# A helical minibinder against a restriction endonuclease S subunit

The starting design is an 86-residue helical minibinder set against subunit S of a restriction endonuclease from Lactobacillus delbrueckii.

Target sequence: WEWVRLGDVTRILMGQAPKGDTVSSNKENGIEFHQGKTFFGPKVIQRSDKYTSQDNKIIDAGTIVMAVRAPVGNVNLCDRKIYIGRGLAGIKPLKSGVNLLYLYNYLLTRKTHFESQATGSTFKAINGKIIENEVVPLPPLA

Starting binder: MPDEMSDEDLERAVREFARVFARILEPNQDSDEIAEKMAELDRLLENFAPRYRPDVAAFVFETLDNGEQLDEEEVFEQLLERLRRQ

A model of the two together, with the target as the first chain:
């Protein structure tokens, strides 16, 4: 088994809050917007009640979504195009990097580790470097 | 130290907190900048007497979860009102 940096086998996108005037409850006015983990489900992110016309922080199907501000480290799978806000990061396996479901299940075990890496005590947060530097064991290819 | 604050001390703590929190609420910030500002909020929490800290934290989490953008004055007014209901 080889240990690699998460940033070497995935693309990581840190979310940003969109401008307030781009956000509405009308799905005709943009793309489904997730500020943080409010709509995380048991495994797959559930539909939100807000939309944004801003397009600079969009992720798509095949991306793991991680909470990056208190609480940190929770993960869900993303099965569609969504806009991610300042409480989320997207982690997408590169074409030849790592299996999506393997990585998802691995990251489920890493919440306590991400919490230990966070800044703050009450208002914990992690940045992109902490996510990129996470080490992942890769199983041998068959 | 004391579990109470004078009105003036409470207002000052809320003002300092509001300046930083309003900056966190602004759009289009990089991830490192937000993480540093969240750490600063943690330090500013210490300026409140212990009895206020849970309500300050709840205000922060509720505001971040609803995605609403508040400017410094709106944060100041809403947080101060919340803390004075005690």
């Amino acid at each position: 088994w080889e240990w690699v940096r998460l940033g070497d086998v995935t693309r990581i996108l840190m979310g940003q809050a969109p401008k307030g005037d781009t956000v509405s409850s009308n799905k005709e006015n943009g793309i489904e917007f997730h500020q943080g983990k409010t709509f995380f489900g048991p495994k797959v992110i559930q539909r939100s009640d807000k939309y944004t016309s801003q397009d600079n922080k969009i992720i798509d199907a095949g991306t793991i979504v991680m909470a990056v501000r208190a609480p940190v480290g929770n993960v869900n799978l993303c099965d569609r195009k969504i806009y991610i806000g300042r409480g989320l990061a997207g982690i997408k396996p590169l074409k030849s990097g790592v299996n999506l479901l393997y990585l998802y299940n691995y990251l489920l075990t890493r919440k306590t580790h991400f919490e230990s890496q966070a800044t703050g005590s009450t208002f914990k947060a992690i940045n992109g470097k902490i996510i990129e530097n996470e080490v992942v064991p890769l199983p041998p290819l068959a | 130290m004391p579990d109470e604050m004078s009105d003036e001390d409470l207002e000052r703590a809320v003002r300092e907190f509001a300046r930083v929190f309003a900056r966190i609420l602004e759009p289009n910030q990089d991830s490192d900048e937000i993480a540093e500002k969240m750490a600063e909020l943690d330090r500013l929490l210490e300026n409140f007497a212990p009895r206020y800290r849970p309500d300050v934290a709840a205000f922060v989490f509720e505001t971040l979860d609803n995605g609403e953008q508040l400017d410094e004055e709106e944060v100041f007014e809403q947080l101060l009102e919340r803390l004075r209901r005690q």

The binder's three helices gather around the target's Phe123, touching it through Phe17, Met38, Leu41, Asp42, Leu45, Ala57, Val60 and Phe61. Helix 2 follows the target loop from Thr119 to Asn127, while the binder's own loops reach the target's Gln16 to Lys19 and Lys50. All structures, and the effects of all mutations, are computed rather than measured. Each variant is compared with the working design, the best so far, and its mutations are carried forward only if it improves on that design.

## Helix 2 and its neighbours

D32E lengthens the binder's Asp32, which hydrogen-bonds to the target's Asn127. Under this variant, interaction with the target is predicted to be disfavoured. No reliable bound arrangement emerges. The charge is unchanged, so the extra methylene may put the carboxylate out of register with its partner.

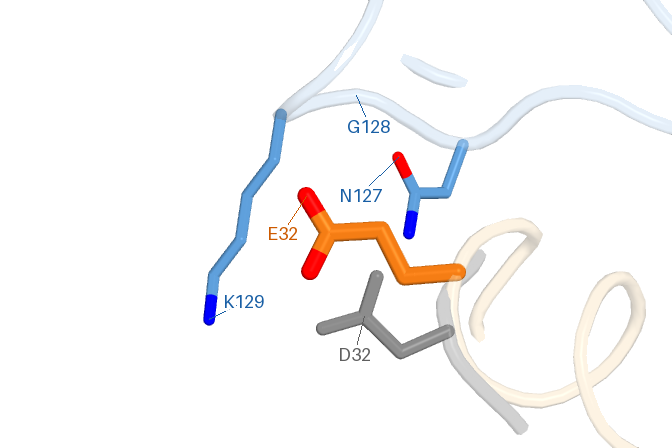
D32E beside the target's Asn127, Gly128 and Lys129, with the old side chain gray, the new one orange and the target's residues blue. Each close-up shows one of several predicted models, with close polar atoms joined by dashes; the discussion ignores those that don't recur across predictions.

A35G removes a methyl group that only grazes the target's Thr119 and Ala125. This binder is expected to bind about as avidly as the working design. Gly35 makes no lasting contact, and the methyl evidently contributes little.

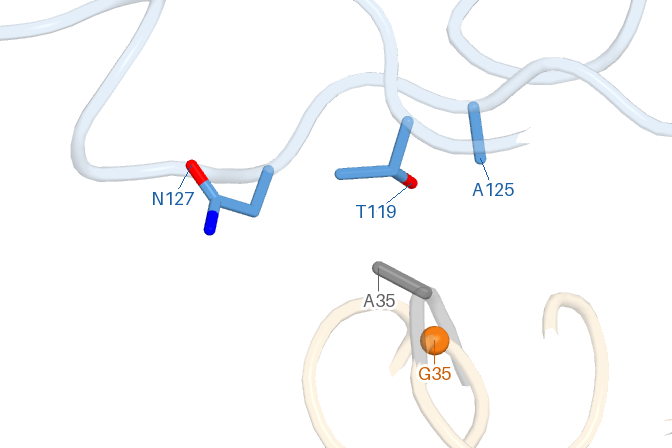
A35G with the target's Thr119, Ala125 and Asn127.

D30E and D42M come together. Asp30 brushes the target's Gln16, whereas Asp42 lies against target residues Gly120 to Phe123, hydrogen-bonding to the Ser121 side chain and the backbone of Ser121, Thr122 and Phe123. Given these mutations, the binder is predicted to bind far worse. Its placement becomes uncertain. Methionine cannot replace a carboxylate as an acceptor for backbone amides, making D42M the likelier cause, though it is not tested alone.

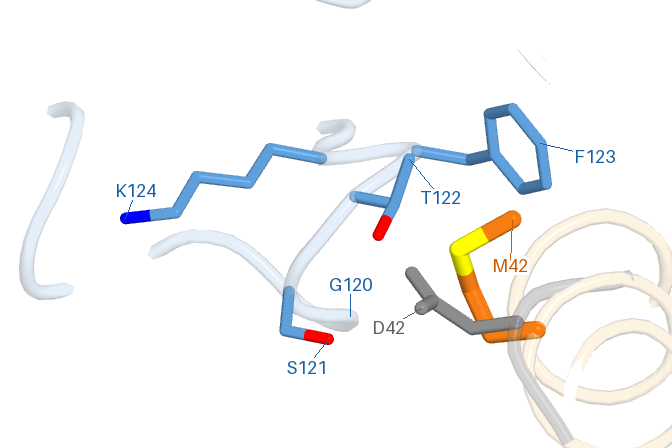
D42M, laid onto the earlier design's pose, with target residues Gly120 to Lys124.

A35E and L41I alter the lightly engaged Ala35 and a leucine that rests on the target's Phe123. The pair is predicted to leave binding about unchanged. Glu35 hydrogen-bonds to the target's Thr119 and Asn127, and Ile41 still meets Phe123. The binder's Phe17, Ser31 and Met38 lose packing contacts, however, which may offset the new bonds.

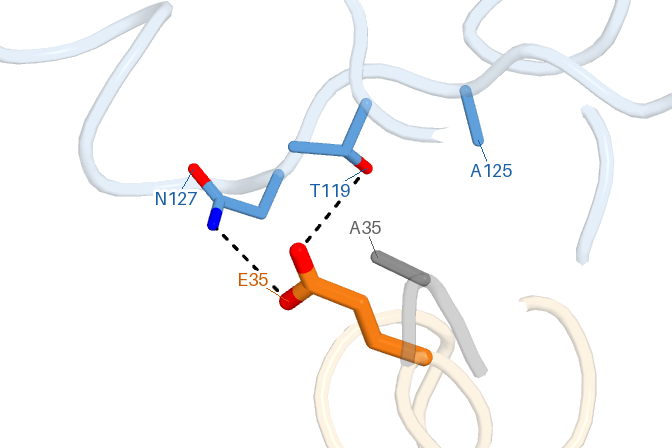
A35E with the target's Thr119, Ala125 and Asn127.

## The flanks of the interface and the loop contacts

L25I and L64A change leucines that skim the target, Leu25 at Arg86 and Leu64 at Gln35, Arg69 and Arg86. Against the working design, the variant is expected to bind more weakly. It finds no dependable placement. Such faint contacts hardly explain this, and the leucines may instead support the binder's fold.

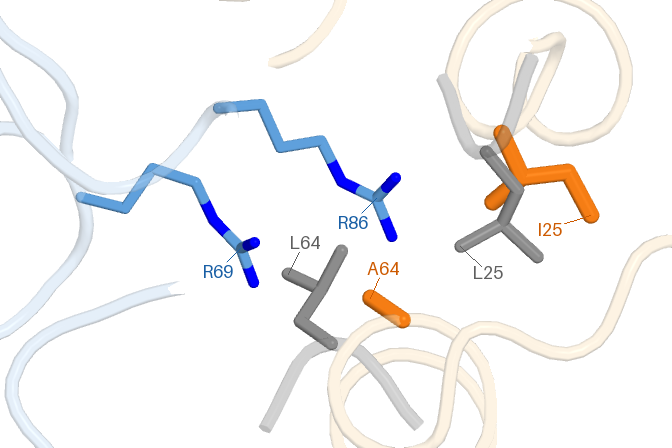
L64A and L25I with the target's Arg69 and Arg86.

D30N and D42H replace the aspartate near the target's Gln16 and the one bonded to its Ser121 to Phe123 backbone. In their presence, predicted binding is greatly diminished. The complex is no longer well defined. A bulky imidazole probably cannot reproduce the bonds of a compact carboxylate, although D30N may share the blame.

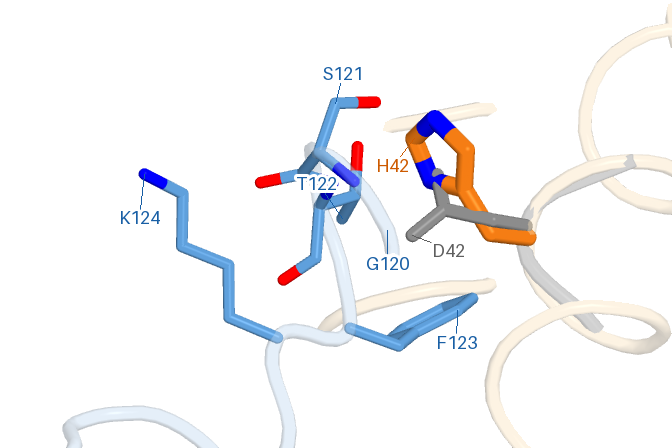
D42H, laid onto the earlier design's pose, with target residues Gly120 to Lys124.

D32S and A39T shorten the partner of the target's Asn127 and enlarge an alanine with no stable target contact. Under this variant, the modelled interaction is disfavoured. No clear binding mode remains. Serine may fall short of Asn127, and β-branched threonine may suit the helix poorly.

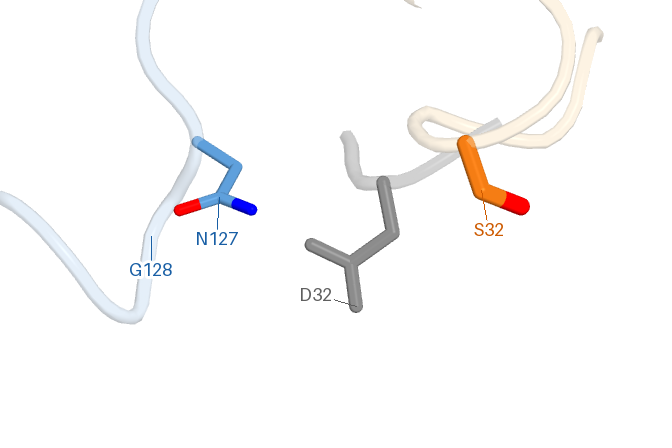
D32S with the target's Asn127 and Gly128.

## Around the target's Phe123

F17K puts lysine in place of a helix 1 ring that lies against the target's Phe123. This binder is expected to bind much less avidly than the working design. It has no convincing position on the target, plausibly because a charge is costly among the nonpolar side chains enclosing Phe123.

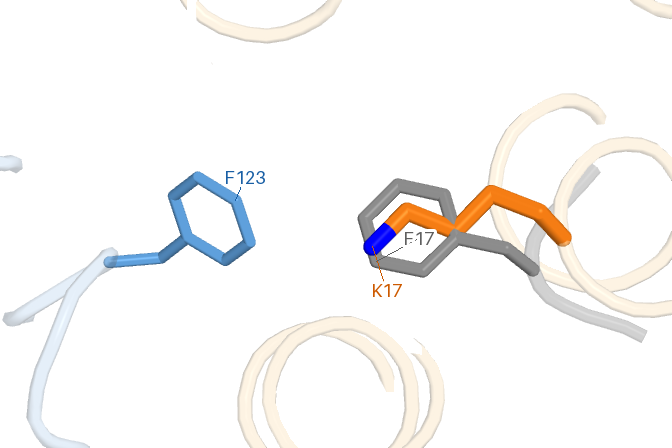
F17K with the target's Phe123.

F61Y and G67N modify a ring touching the target's Ala70, Thr122 and Phe123, and a loop glycine just within reach of its Gln35. Given both, the binder is predicted to bind better, and they enter the working design. Tyr61 keeps the Ala70 and Phe123 contacts and adds a hydrogen bond to the Thr122 backbone. Asn67 settles on the target's Phe33 and hydrogen-bonds to Gln35. Either change, or both, could supply the gain.

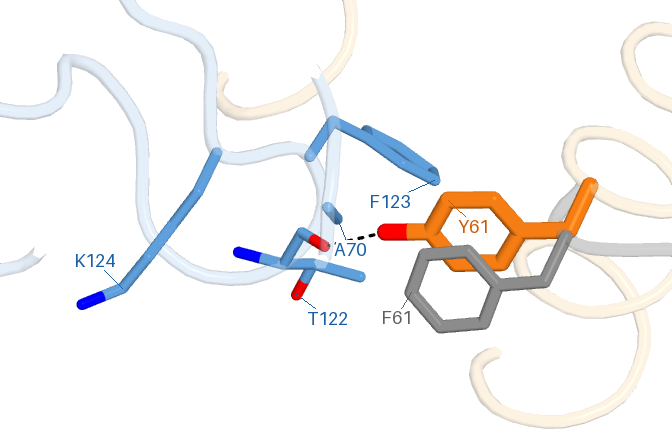
F61Y with the target's Ala70, Thr122, Phe123 and Lys124.

A35M lengthens Ala35, which in this working design has no persistent target contact. The mutation is predicted to strengthen binding and is retained. Met35 spreads across the target's Thr119, Ala125, Ile126 and Asn127. A long, flexible, nonpolar chain seems to cover a surface that glycine and alanine leave open and that charged glutamate suits less well.

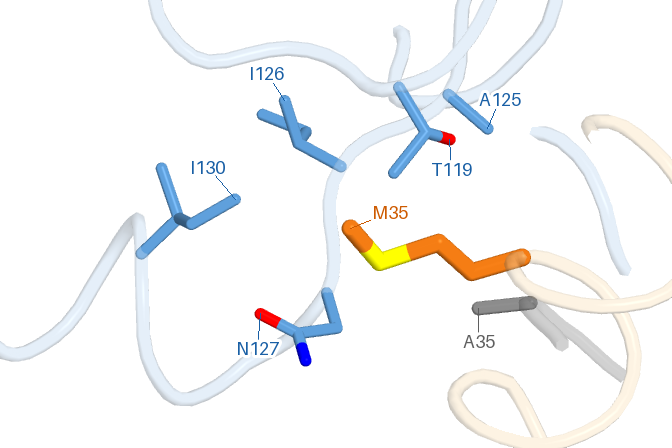
A35M with the target's Thr119, Ala125, Ile126, Asn127 and Ile130.

V56I enlarges a helix 3 valine that does not engage the target. Variant and working design are expected to bind about equally. Ile56 also stays clear of the target, so its added carbon has no partner there.

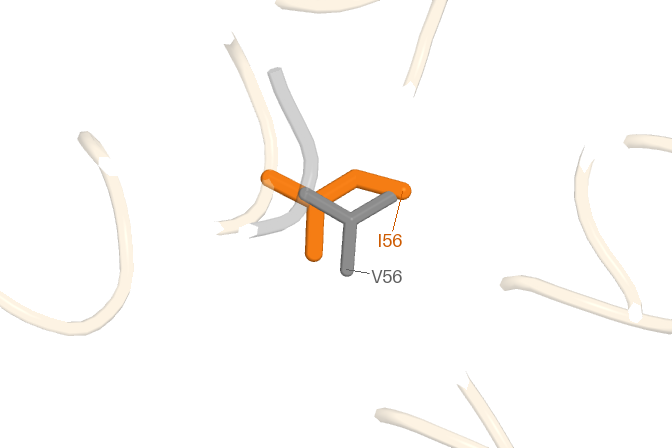
V56I, with no target residue close enough to be drawn.

F17A trims the ring that meets the target's Phe123 to a methyl group. In its presence, predicted binding is diminished. Ala17 no longer reaches the target, and the binder's Met38 loses its contact with the target's Ala125. Together with F17K, this suggests that the position needs nonpolar bulk.

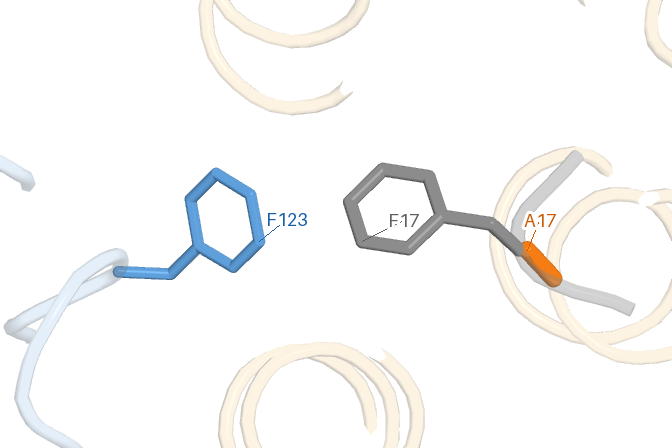
F17A with the target's Phe123.

D32S and L45Q change the aspartate bonded to the target's Asn127 and a leucine lying over its Thr122 and Phe123. Under this variant, interaction is predicted to be strongly disfavoured. Ser32 loses the hydrogen bond and hardly reaches Asn127. Gln45 keeps its packing and bonds to Thr122, but brings a polar amide beside Phe123. Both changes may cost something.

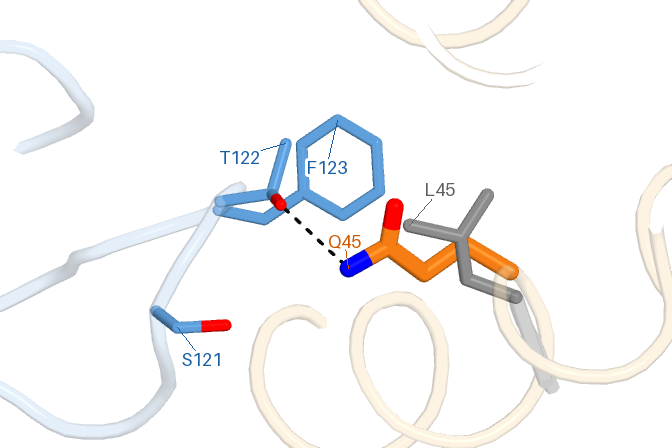
L45Q with the target's Ser121, Thr122 and Phe123.

## The target's Arg69 and Arg86, and the edges of the site

I34Y replaces an isoleucine resting on the target's Arg69. This binder is expected to bind less avidly than the working design. Tyr34 hydrogen-bonds to Arg69 and also contacts the target's Arg86, but the binder's Asp32 loses its bond to Asn127 and its Met38 leaves Ala125. The large ring may nudge helix 2 out of position.

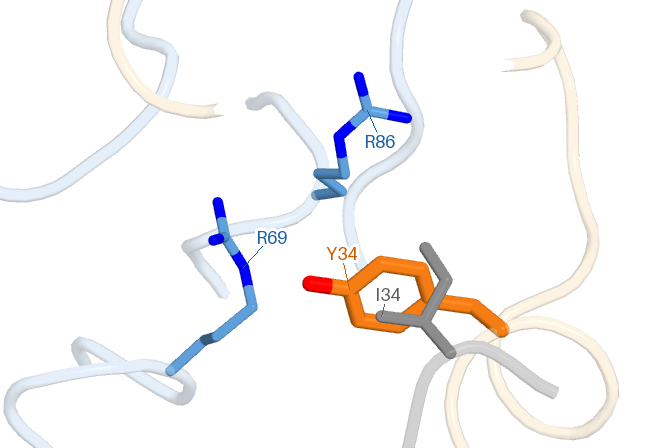
I34Y with the target's Arg69 and Arg86.

N67I changes the loop asparagine, which now lies against the target's Phe33 and Lys50. Given this mutation, the binder is predicted to bind better, and the working design adopts it. Ile67 keeps both contacts and reaches the target's Val23. A nonpolar side chain probably suits this patch of ring, valine and lysine hydrocarbon better than an amide does.

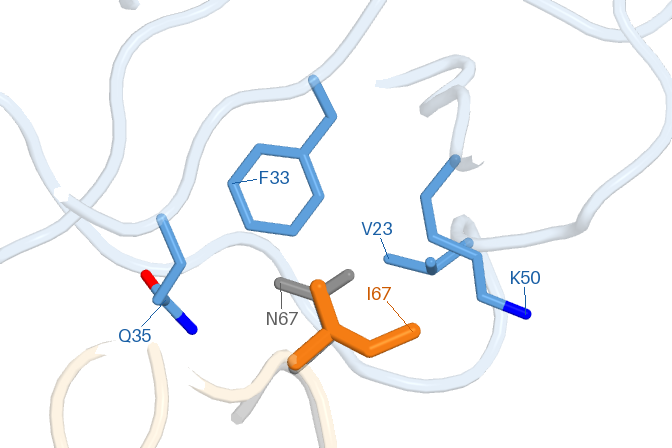
N67I with the target's Val23, Phe33, Gln35 and Lys50.

L25A, M35L and L45E arrive together. Leu25 has a backbone-mediated hydrogen bond with the target's Arg86, Met35 bonds to Thr119 and covers Ala125 to Asn127, and Leu45 meets Thr122 and Phe123. The combination is predicted to weaken binding. Ala25 loses contact, and Leu35 keeps the packing without the Thr119 bond. Glu45 bonds to Thr122 but sets a charge beside Phe123, while the binder's Pro27 and Asn28 lose contacts. No single mutation can be blamed.

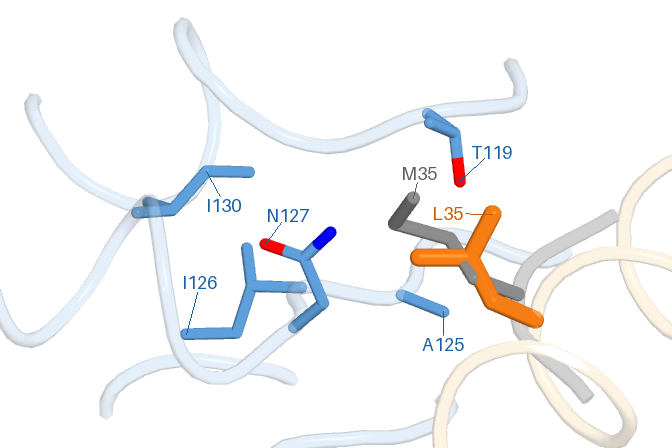
M35L with the target's Thr119, Ala125, Ile126, Asn127 and Ile130.

E4V, I34T and Y61E alter a glutamate away from the interface, the isoleucine on the target's Arg69, and the tyrosine engaging its Ala70, Thr122 and Phe123. Against the working design, the variant is expected to bind more weakly. Val4 makes no contact and Thr34 still meets Arg69, but Glu61 only grazes the target's Ala70 and Pro71. Losing the ring and its hydrogen bond is the most plausible cause.

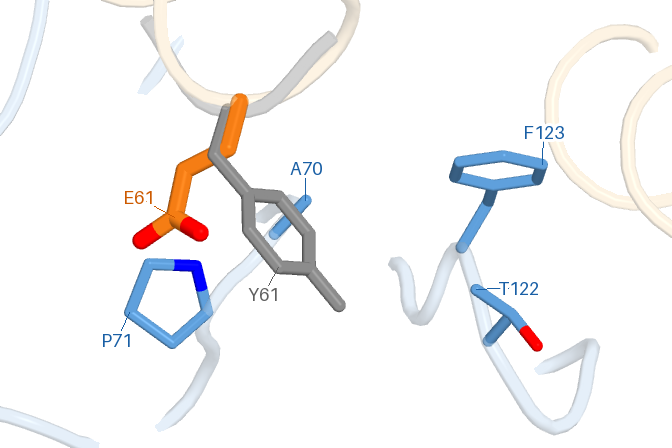
Y61E with the target's Ala70, Pro71, Thr122 and Phe123.

Q29D, S31H and I67A change a glutamine brushing the target's Gln16, a serine hydrogen-bonded to its Arg69, and the isoleucine on its Val23, Phe33 and Lys50. In their presence, predicted binding is enhanced, and all are kept. Asp29 forms a salt bridge with the target's Lys57, while His31 lies against Met14 and Asn127 and bonds to the Gly15 backbone. Ala67 gives up Val23, and the binder's Asn28 loses its hydrogen bonds. The new contacts may outweigh these losses, but no mutation is isolated.

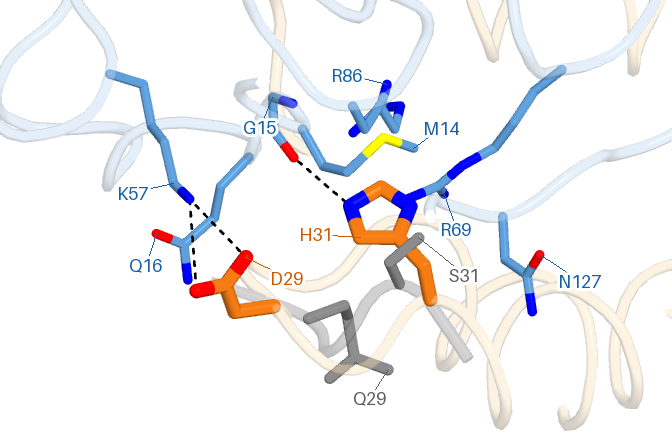
S31H and Q29D with the target's Met14, Gly15, Gln16, Lys57 and Asn127.

I34T, D42E and N66Q affect the isoleucine on the target's Arg69, the aspartate bonded to Ser121 through Phe123, and an asparagine with backbone-mediated bonds to the target's Gln35 and Arg86. Under this variant, the modelled interaction is strongly disfavoured. Thr34 stays on Arg69, and Glu42 keeps the hydrogen bonds but no longer packs against Phe123. Gln66 loses both its bonds. The longer side chains may distort close fits at either site.

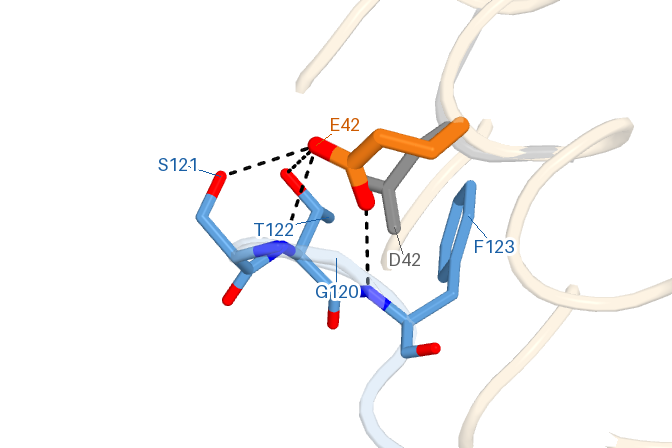
D42E with target residues Gly120 to Phe123.

## What the target asks of a binder

The best design overall carries Q29D, S31H, A35M, F61Y and G67A, and is predicted to bind far better than the start, with a confidently modelled interface.

Best design: MPDEMSDEDLERAVREFARVFARILEPNDDHDEIMEKMAELDRLLENFAPRYRPDVAAFVYETLDNAEQLDEEEVFEQLLERLRRQ

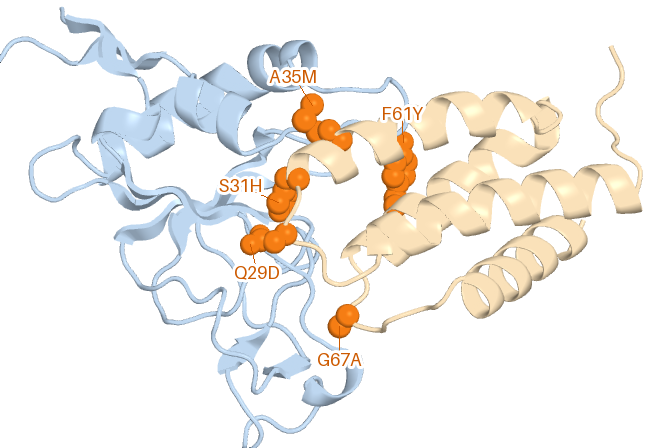
The whole final complex, with the target pale blue, the binder pale orange and the side chains that differ from the start as orange spheres.

The predictions favour a nonpolar enclosure for the target's Phe123, built from the binder's Phe17, Met38, Leu41, Leu45, Ala57, Val60 and Tyr61, with the tyrosine also bonding to the Thr122 backbone. They favour short carboxylates at binder positions 32 and 42, facing the target's Asn127 and its Ser121 to Phe123 backbone. Every variant replacing either aspartate is predicted to fare worse, although only D32E is tested alone.

In the models, methionine at binder position 35 suits the surface from the target's Thr119 to Ile130, and a nonpolar residue at 67 suits its Phe33 and Lys50. Asp29 and His31, supported only jointly with Ala67, extend the interface to the target's Lys57 and Met14.

The predictions argue against shrinking Phe17, placing charged or amide side chains in the Phe123 enclosure, and crowding position 34 with tyrosine. They also caution against gaining a hydrogen bond at the expense of an established fit.